Biochemist: This site on the MaoC domain protein combines an exposed strand, acidic side chains and patches of hydrophobic surface. How does a binder make up for the water it strips from such a mixed surface? We start with an 85-residue minibinder.

The target sequence is: MTVYFEDLDEGDVLEFGSYDVTEAEIVEFAERYDPQWFHTQPERAREESHFGDLAASGWHTASMAMRLVVDGHFSEAAALGALGIEKLRWPNPTVPGDSLSVRVEVLETRRSESDPSRGLVTLNHTVTNQDGEVKLEMRPTVMYECRNSE

The starting binder is: RNFRLRHLGKTPDKSFPLRVVVVVKNDKLLNLYIRYGGNEYQVELSFDDEEAKEIVSEVSREVGLPERKGAMIRRVARAIAERAR

The two are predicted to dock like this:
């Protein structure tokens, strides 16, 4: 039932959604964690920001991406946490009304040399809206339990 | 075949890596778009766990998926169906 290290092959792709982004949650997240005006003041952002609209904090976009990945993958996986993120990019802003989907690609797998009960998987998450516009690229390396770690 | 497996065509190369797109169709059904073994397919799944298990098993044989890949697809589809309720 659980997804283990051995169940993931390089080149595998899972793609799913969706997550509907609201103005209220953009402001709520930003007021707590990234209170720059173009993330917290919708009217001013629409009129003065180079984004041309209220924009979600990049960290909020990453959090919404993680929610999608948790719901569609990690909740059924023997994942032990991430070691780091090798690439994080925000090509386009996430705005109110976006409906986000995530594409998860397995880039690299390798068994841990120091602990044979574990494997390391480098994933690439690409988040797009309903129009195919890329909002985030995130490349974590995640540690998984091996199925046959007896 | 009584379940809705549609062969959508061949791909330009015989890609070995599995690609699956899961799309909620309505409150009872999911569409899976599967690319594997140089071919592309569409499969319709219900939210009923026993029916979905049977359909994924048959699709895995038709598509040539290893059993563990079929099980992975079923788990992802179930997780998405539960969230959509």
């Amino acid at each position: 039932m659980t997804v283990y290290f051995e169940d993931l092959d390089e080149g595998d792709v899972l793609e799913f959604g969706s997550y509907d982004v609201t103005e209220a949650e953009i402001v709520e997240f930003a007021e707590r964690y990234d209170p720059q005006w173009f993330h917290t003041q919708p009217e001013r952002a629409r009129e003065e920001s180079h984004f041309g609209d209220l924009a979600a904090s990049g960290w909020h976009t990453a959090s919404m991406a993680m929610r999608l990945v948790v719901d569609g993958h990690f909740s059924e996986a023997a994942a032990l946490g991430a070691l780091g993120i090798e690439k994080l990019r925000w090509p386009n802003p996430t705005v109110p009304g976006d409906s986000l989907s995530v594409r998860v690609e397995v880039l690299e797998t390798r068994r841990s040399e120091s602990d044979p009960s574990r494997g390391l998987v480098t994933l690439n998450h690409t988040v797009t809206n309903q129009d195919g516009e890329v909002k985030l690229e995130m490349r974590p390396t995640v540690m998984y339990e091996c199925r046959n770690s007896e | 075949r009584n379940f809705r497996l549609r062969h959508l065509g061949k791909t330009p190369d015989k890609s070995f890596p599995l690609r699956v797109v899961v799309v909620v169709k309505n409150d009872k059904l999911l569409n899976l778009y599967i690319r594997y073994g140089g071919n592309e397919y569409q499969v319709e799944l219900s939210f009923d766990d026993e029916e979905a298990k049977e359909i994924v098993s048959e699709v895995s044989r038709e598509v040539g998926l290893p059993e563990r890949k079929g099980a992975m697809i079923r788990r992802v589809a179930r997780a998405i169906a539960e969230r959509a309720r």

Structural biologist: In general, buried polar groups need new partners and nonpolar groups need a close fit. Here binder strand 2 pairs with the target strand, while binder helix 2 lies across the neighbouring surface. All structures and outcomes are computed rather than measured, with each mutation's effect inferred from how a prediction rates the interface.

Biochemist: What does p.Phe16Arg do, in the binder loop before strand 2?

Structural biologist: It is predicted to boost binding, and this design becomes the baseline. Neither side chain has a consistent target contact. Elsewhere, binder Ala71 meets target Met1, and binder Arg83 loses a hydrogen bond to the backbone of target Gly17. A positive charge may suit the acidic target loop nearby, but the contacts leave the cause open.

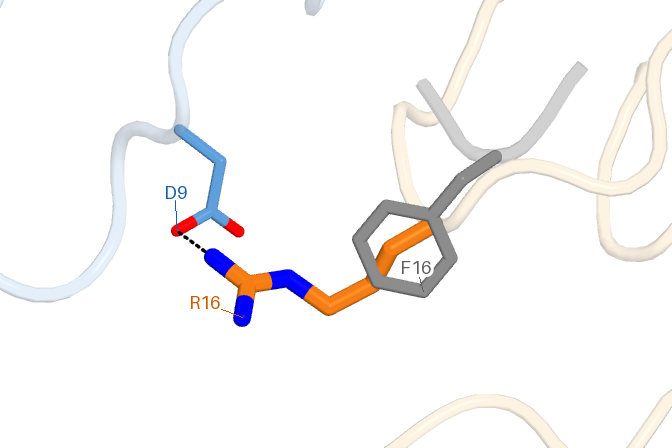
Binder p.Phe16Arg near target Asp9, with the old side chain gray, the new one orange and the target blue. Throughout, dashed lines are the polar contacts of just the one model drawn; the text counts only contacts that most of the models share.

Biochemist: And p.Val20Asn, within strand 2?

Structural biologist: That is predicted to destabilize the complex greatly. Binder Val20 forms backbone hydrogen bonds with target Val13 and Glu15, whereas the asparagine design cannot be placed reliably. Asparagine is polar and a poor strand former, so it may disrupt this pairing.

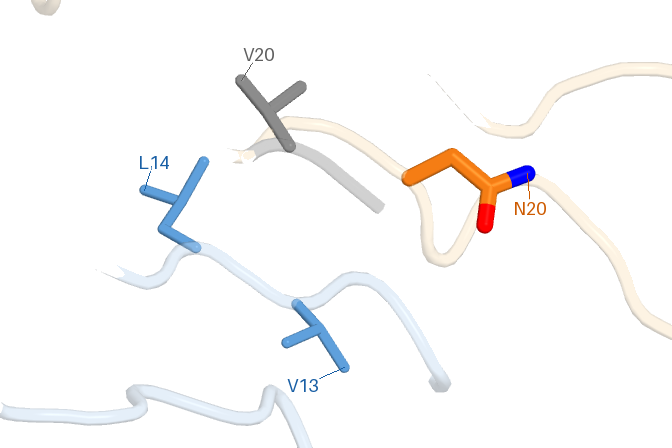
Binder p.Val20Asn overlaid on the baseline pose, with target Val13 and Leu14.

Biochemist: How does p.Arg83Ser fare, near the end of helix 2?

Structural biologist: It is predicted to diminish binding. Arginine forms a salt bridge with target Asp71, despite lying near the positive target Arg67. Serine still touches Asp71 but cannot pair with its charge, and binder Ala71 loses target Met1. The bridge seems to outweigh the repulsion.

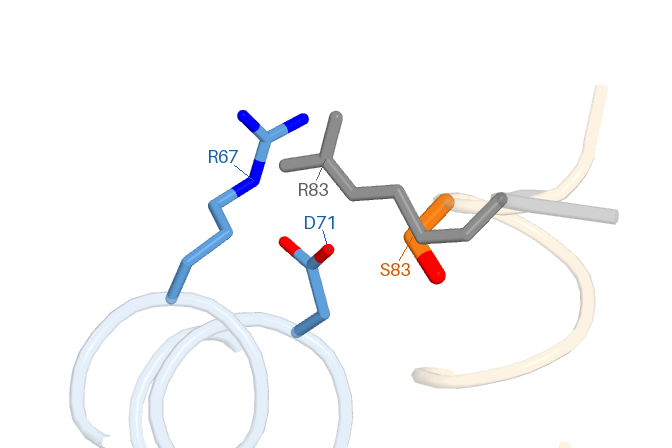
Binder p.Arg83Ser with target Arg67 and Asp71.

Biochemist: What about p.Arg68Ala, earlier in that helix?

Structural biologist: It is predicted to boost binding greatly, and joins Arg16 in the baseline. Alanine keeps the contact with target Asp7 but gives up a salt bridge to target Asp9, and binder Arg19 loses its bridge to target Glu15. Meanwhile, binder Arg75 gains contact with target Gly72 and a hydrogen bond to the backbone of target Asp71. A small side chain may let the helix settle better, even at the cost of two salt bridges.

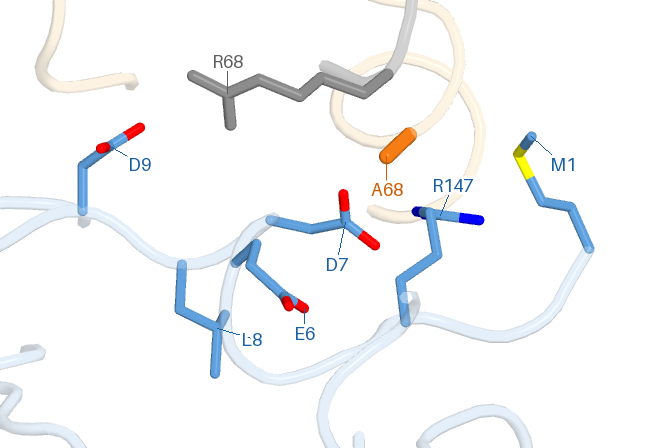
Binder p.Arg68Ala among target Met1, Glu6, Asp7, Leu8, Asp9 and Arg147.

Biochemist: Back on strand 2, what comes of p.Leu18Tyr?

Structural biologist: The mutation is predicted to be very harmful. Binder Leu18 uses its backbone to hydrogen-bond with target Asp12 and Val13, and with tyrosine no dependable arrangement emerges. The larger ring may not fit where the strands meet.

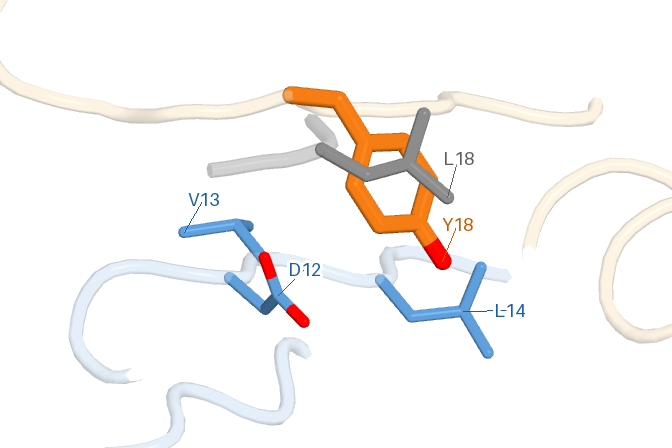
Binder p.Leu18Tyr beside target Asp12, Val13 and Leu14.

Biochemist: And its neighbour, p.Arg19Val?

Structural biologist: This design is predicted to diminish binding sharply. Both side chains rest against target Val13, and valine removes a close approach to the like charge of target Arg103. That would ordinarily seem favourable, so the contacts do not explain the loss.

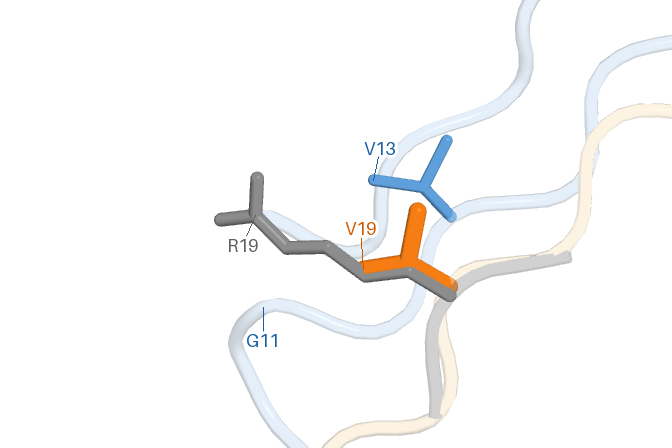
Binder p.Arg19Val with target Gly11 and Val13.

Biochemist: What happens with p.Ala71Glu in helix 2?

Structural biologist: It is predicted to destabilize the complex. Glutamate touches target Met1, as alanine does, but finds no charged partner. Partly removing water from a carboxylate without compensation could account for the cost.

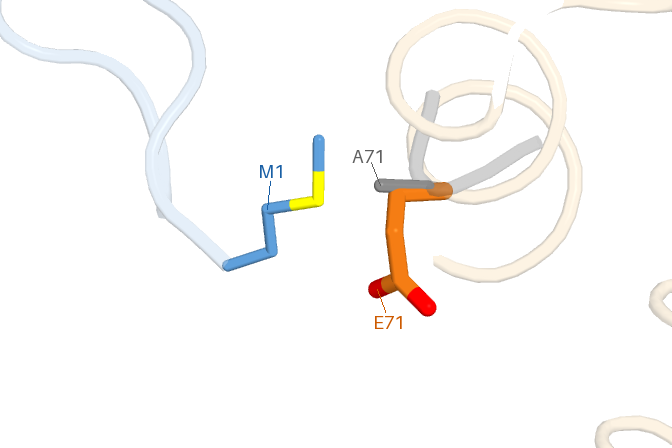
Binder p.Ala71Glu next to target Met1.

Biochemist: One helical turn back, how about p.Glu67Val?

Structural biologist: That is predicted to be very harmful. Either residue contacts target Met1, but binder Lys69 loses its hydrogen bond to the backbone of target Asp7. Binder Arg75 and Val76 also lose contact with target Gly72 and Leu14, respectively. Valine is less suited to helices, and these scattered losses suggest that the helix shifts.

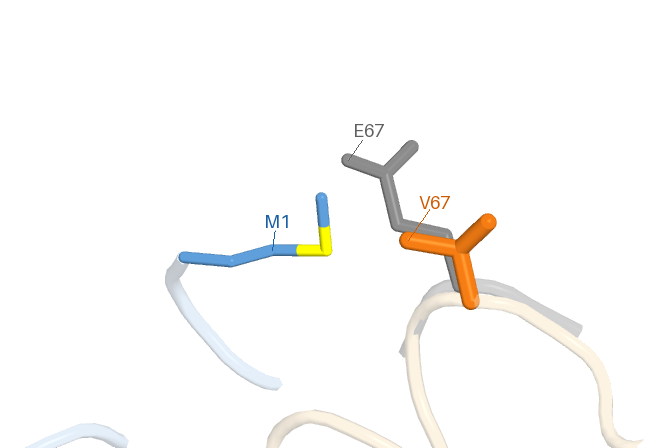
Binder p.Glu67Val alongside target Met1.

Biochemist: Returning to binder position 83, what does p.Arg83Ala do?

Structural biologist: It is predicted to destabilize the complex severely. In this baseline, the arginine bridges to target Asp71, hydrogen-bonds to the backbone of target Ser18 and leans on target Tyr19. The alanine design has no trustworthy placement. Together with serine, this suggests a need for reach and positive charge.

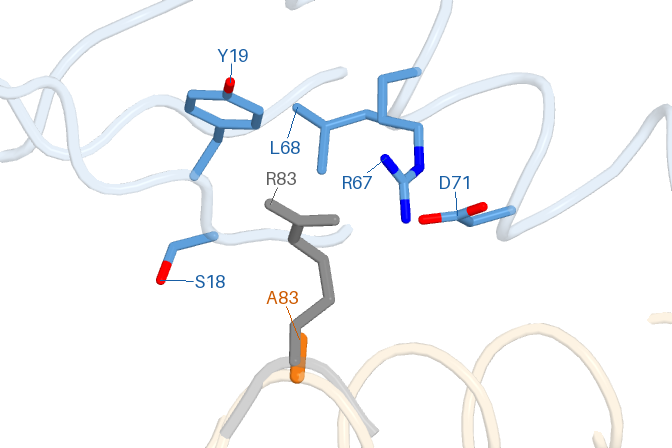
Binder p.Arg83Ala overlaid on the baseline pose, with target Ser18, Tyr19, Arg67, Leu68 and Asp71.

Biochemist: And p.Met72Ser, in the middle of the helix?

Structural biologist: Serine there is predicted to diminish binding greatly. Binder Met72 nestles against target Val3, Leu8 and Leu14, and without it the binder's position is uncertain. A short polar side chain probably cannot cover the hydrophobic patch that flexible methionine fills.

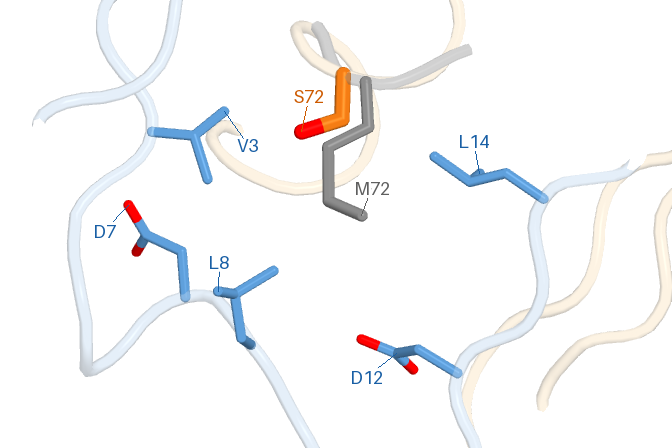
Binder p.Met72Ser superimposed on the baseline pose, with target Val3, Asp7, Leu8, Asp12 and Leu14.

Biochemist: What about p.Val76Ala, a turn further along?

Structural biologist: It is predicted to be harmless, with about the same result as the baseline, which keeps valine. Valine touches target Leu14, Phe16 and Gly72, while alanine reaches only Phe16. Alanine's preference for helices may offset the lost packing.

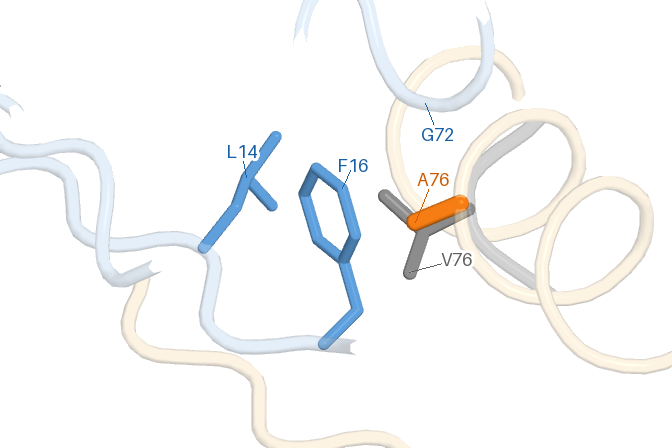
Binder p.Val76Ala facing target Leu14, Phe16 and Gly72.

Biochemist: How does the adjacent p.Arg75Leu compare?

Structural biologist: It is predicted to be strongly harmful. Arginine makes a salt bridge with target Glu76 and a hydrogen bond to the backbone of target Asp71. Leucine lies against target Gly72, His73 and Glu76 but supplies neither interaction, and binder Ala71 loses target Met1. It may cover polar groups without satisfying them.

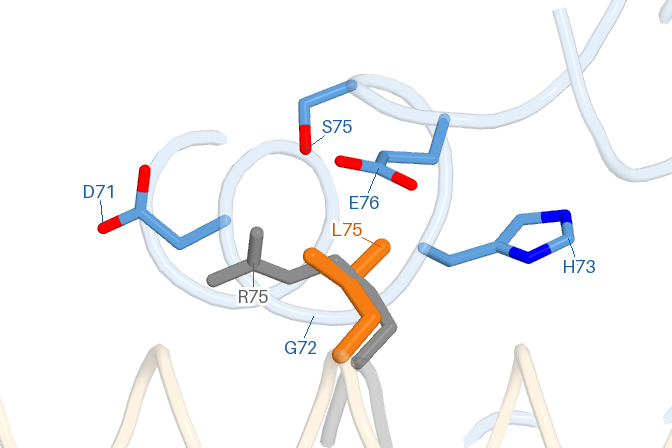
Binder p.Arg75Leu with target Asp71, Gly72, His73, Ser75 and Glu76.

Biochemist: What is the effect of p.Ala68Leu on the same helix?

Structural biologist: It is predicted to destabilize the complex greatly. Binder Ala68 sits against target Asp7, whereas the leucine design finds no convincing fit. As with the original arginine, bulk may keep the helix from approaching closely.

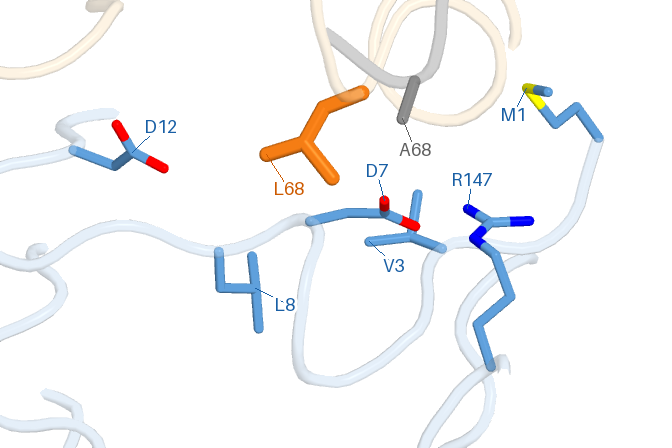
Binder p.Ala68Leu overlaid on the baseline pose, with target Met1, Val3, Asp7, Leu8, Asp12 and Arg147.

Biochemist: And p.Leu18Arg, on the strand?

Structural biologist: That is predicted to diminish binding sharply. Leucine's backbone bonds to target Asp12 and Val13 give way to an unresolved arrangement, although that aspartate might seem a partner for arginine. Since tyrosine also fares badly, the position probably suits a moderately sized aliphatic side chain.

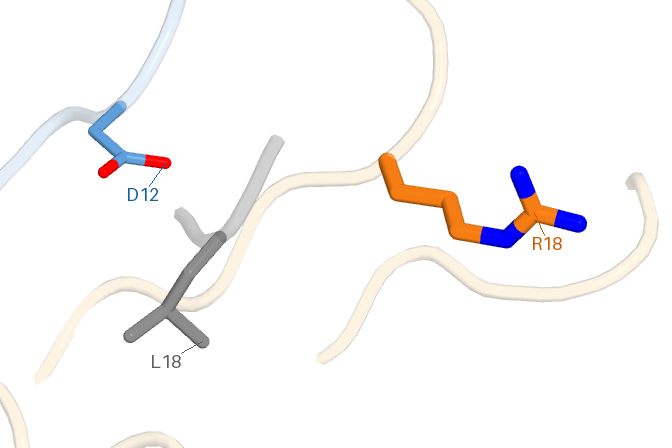
Binder p.Leu18Arg superimposed on the baseline pose, beside target Asp12.

Biochemist: What does an aromatic ring do in the helix, with p.Ala68Tyr?

Structural biologist: It is predicted to be very harmful. Tyrosine still touches target Asp7, but binder Lys69 and Arg75 lose their hydrogen bonds to the target backbone, and Arg75 leaves target Gly72. Arginine, leucine and tyrosine differ chemically, yet all trail alanine, which points to size as the problem.

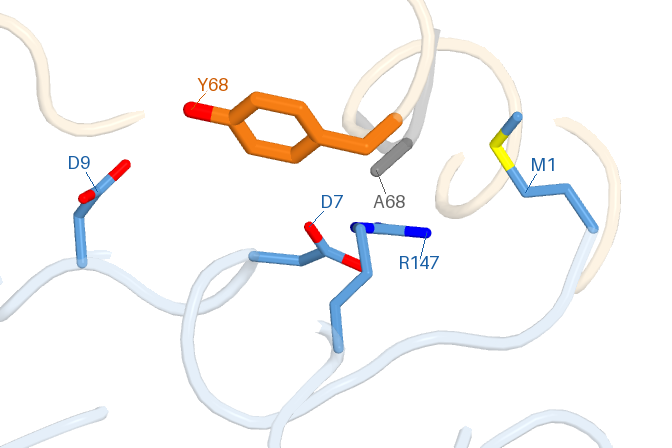
Binder p.Ala68Tyr among target Met1, Asp7, Asp9 and Arg147.

Biochemist: How does p.Val20Ala fare in strand 2?

Structural biologist: It is predicted to stabilize the complex, and enters the baseline. The backbone bonds to target Val13 and Glu15 persist, although both this position and binder Val76 lose contact with target Leu14. Those losses do not explain a gain. Perhaps a small nonpolar residue eases strand pairing without the burial cost of asparagine's amide.

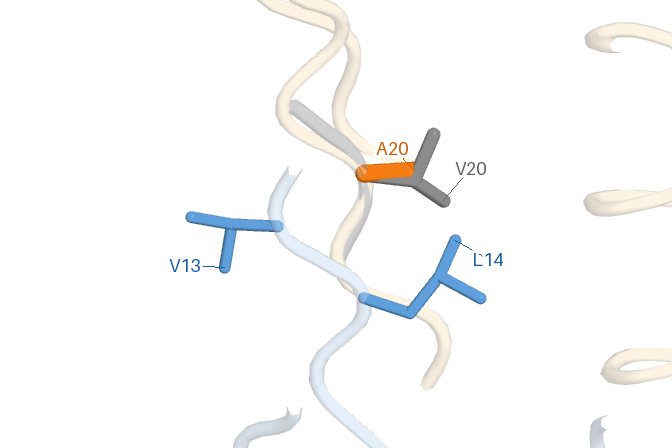
Binder p.Val20Ala opposite target Val13 and Leu14.

Biochemist: And p.Ile80Val, late in helix 2?

Structural biologist: It is predicted to be helpful, and is carried into the baseline. Valine keeps isoleucine's contact with target Phe16 but drops the one with target Gly17. Binder Val76 regains target Leu14, binder Arg83 settles against target Ser18, and binder Arg16 meets target Asp9. Removing one carbon may allow a closer fit elsewhere.

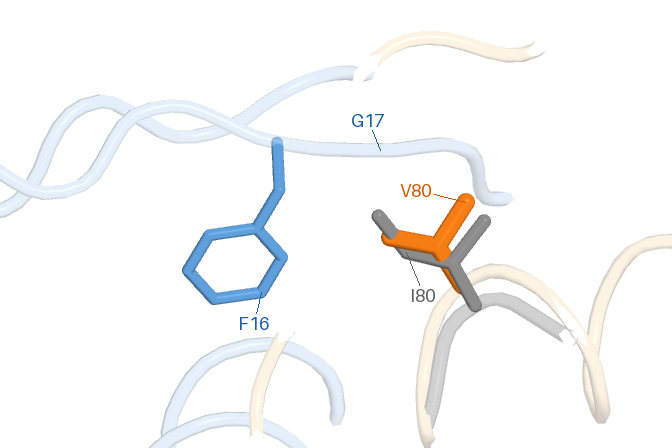
Binder p.Ile80Val beside target Phe16 and Gly17.

Biochemist: What about p.Arg75Asn in that helix?

Structural biologist: It is predicted to leave binding about unchanged, so the baseline keeps arginine. Asparagine retains only the contact with target Glu76, without the salt bridge or backbone hydrogen bond, and binder Arg16 no longer rests on target Asp9. Those bonds therefore look dispensable, and leucine's penalty more likely reflects its nonpolar character.

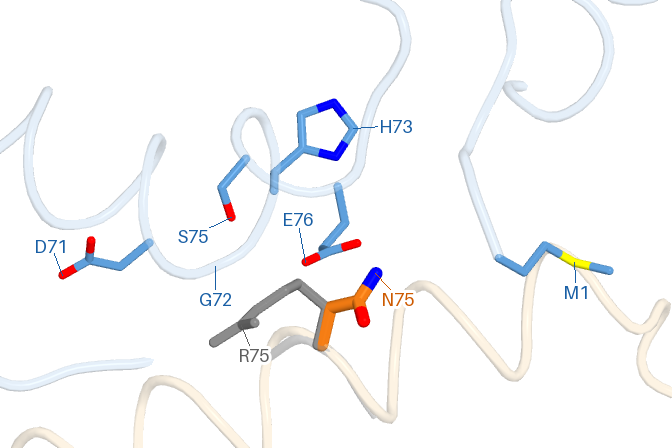
Binder p.Arg75Asn with target Met1, Asp71, Gly72, His73, Ser75 and Glu76.

Biochemist: Which design comes out best overall?

Structural biologist: The one carrying p.Phe16Arg/p.Val20Ala/p.Arg68Ala/p.Ile80Val. Together these mutations are predicted to boost binding greatly over the start, and the interface is modelled with confidence.

Its sequence is: RNFRLRHLGKTPDKSRPLRAVVVVKNDKLLNLYIRYGGNEYQVELSFDDEEAKEIVSEVSREVGLPEAKGAMIRRVARAVAERAR

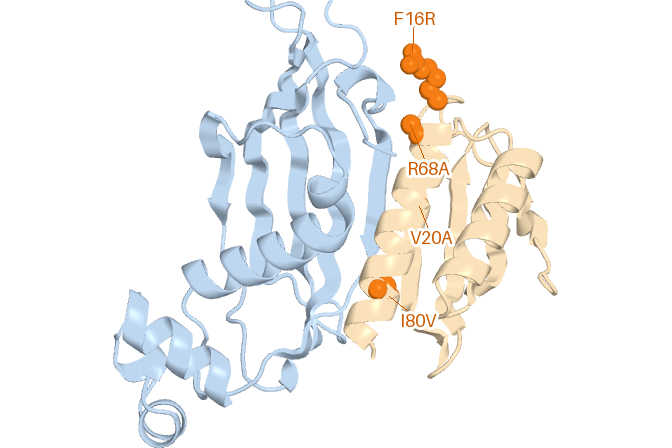
The whole final complex, with the target pale blue, the binder pale orange and side chains that differ from the start as orange spheres.

Biochemist: So what does this target want from a binder?

Structural biologist: The predictions favour a strand whose backbone pairs with target Val13 and Glu15 through binder positions 18, 20 and 22. They prefer leucine at 18, arginine at 19 and a small nonpolar residue at 20. On the helix, they favour binder Met72 over the hydrophobic patch, valine at 80 against target Phe16, alanine at 68 and 71, and glutamate at 67. Binder position 76 accepts valine or alanine.

Around that core, the favoured design pairs binder Arg16 with target Asp9, binder Lys69 with target Asp9 and Asp12, and binder Arg83 with target Asp71, while binder position 75 does well with arginine or asparagine. In the binder, the predictions argue against bulk at 68, tyrosine or arginine at 18, short polar residues at 20 or 72, valine at 19 or 67, glutamate at 71, leucine at 75 and shortening Arg83. They favour complementary charge where there is room for it, and small side chains where the partners come close.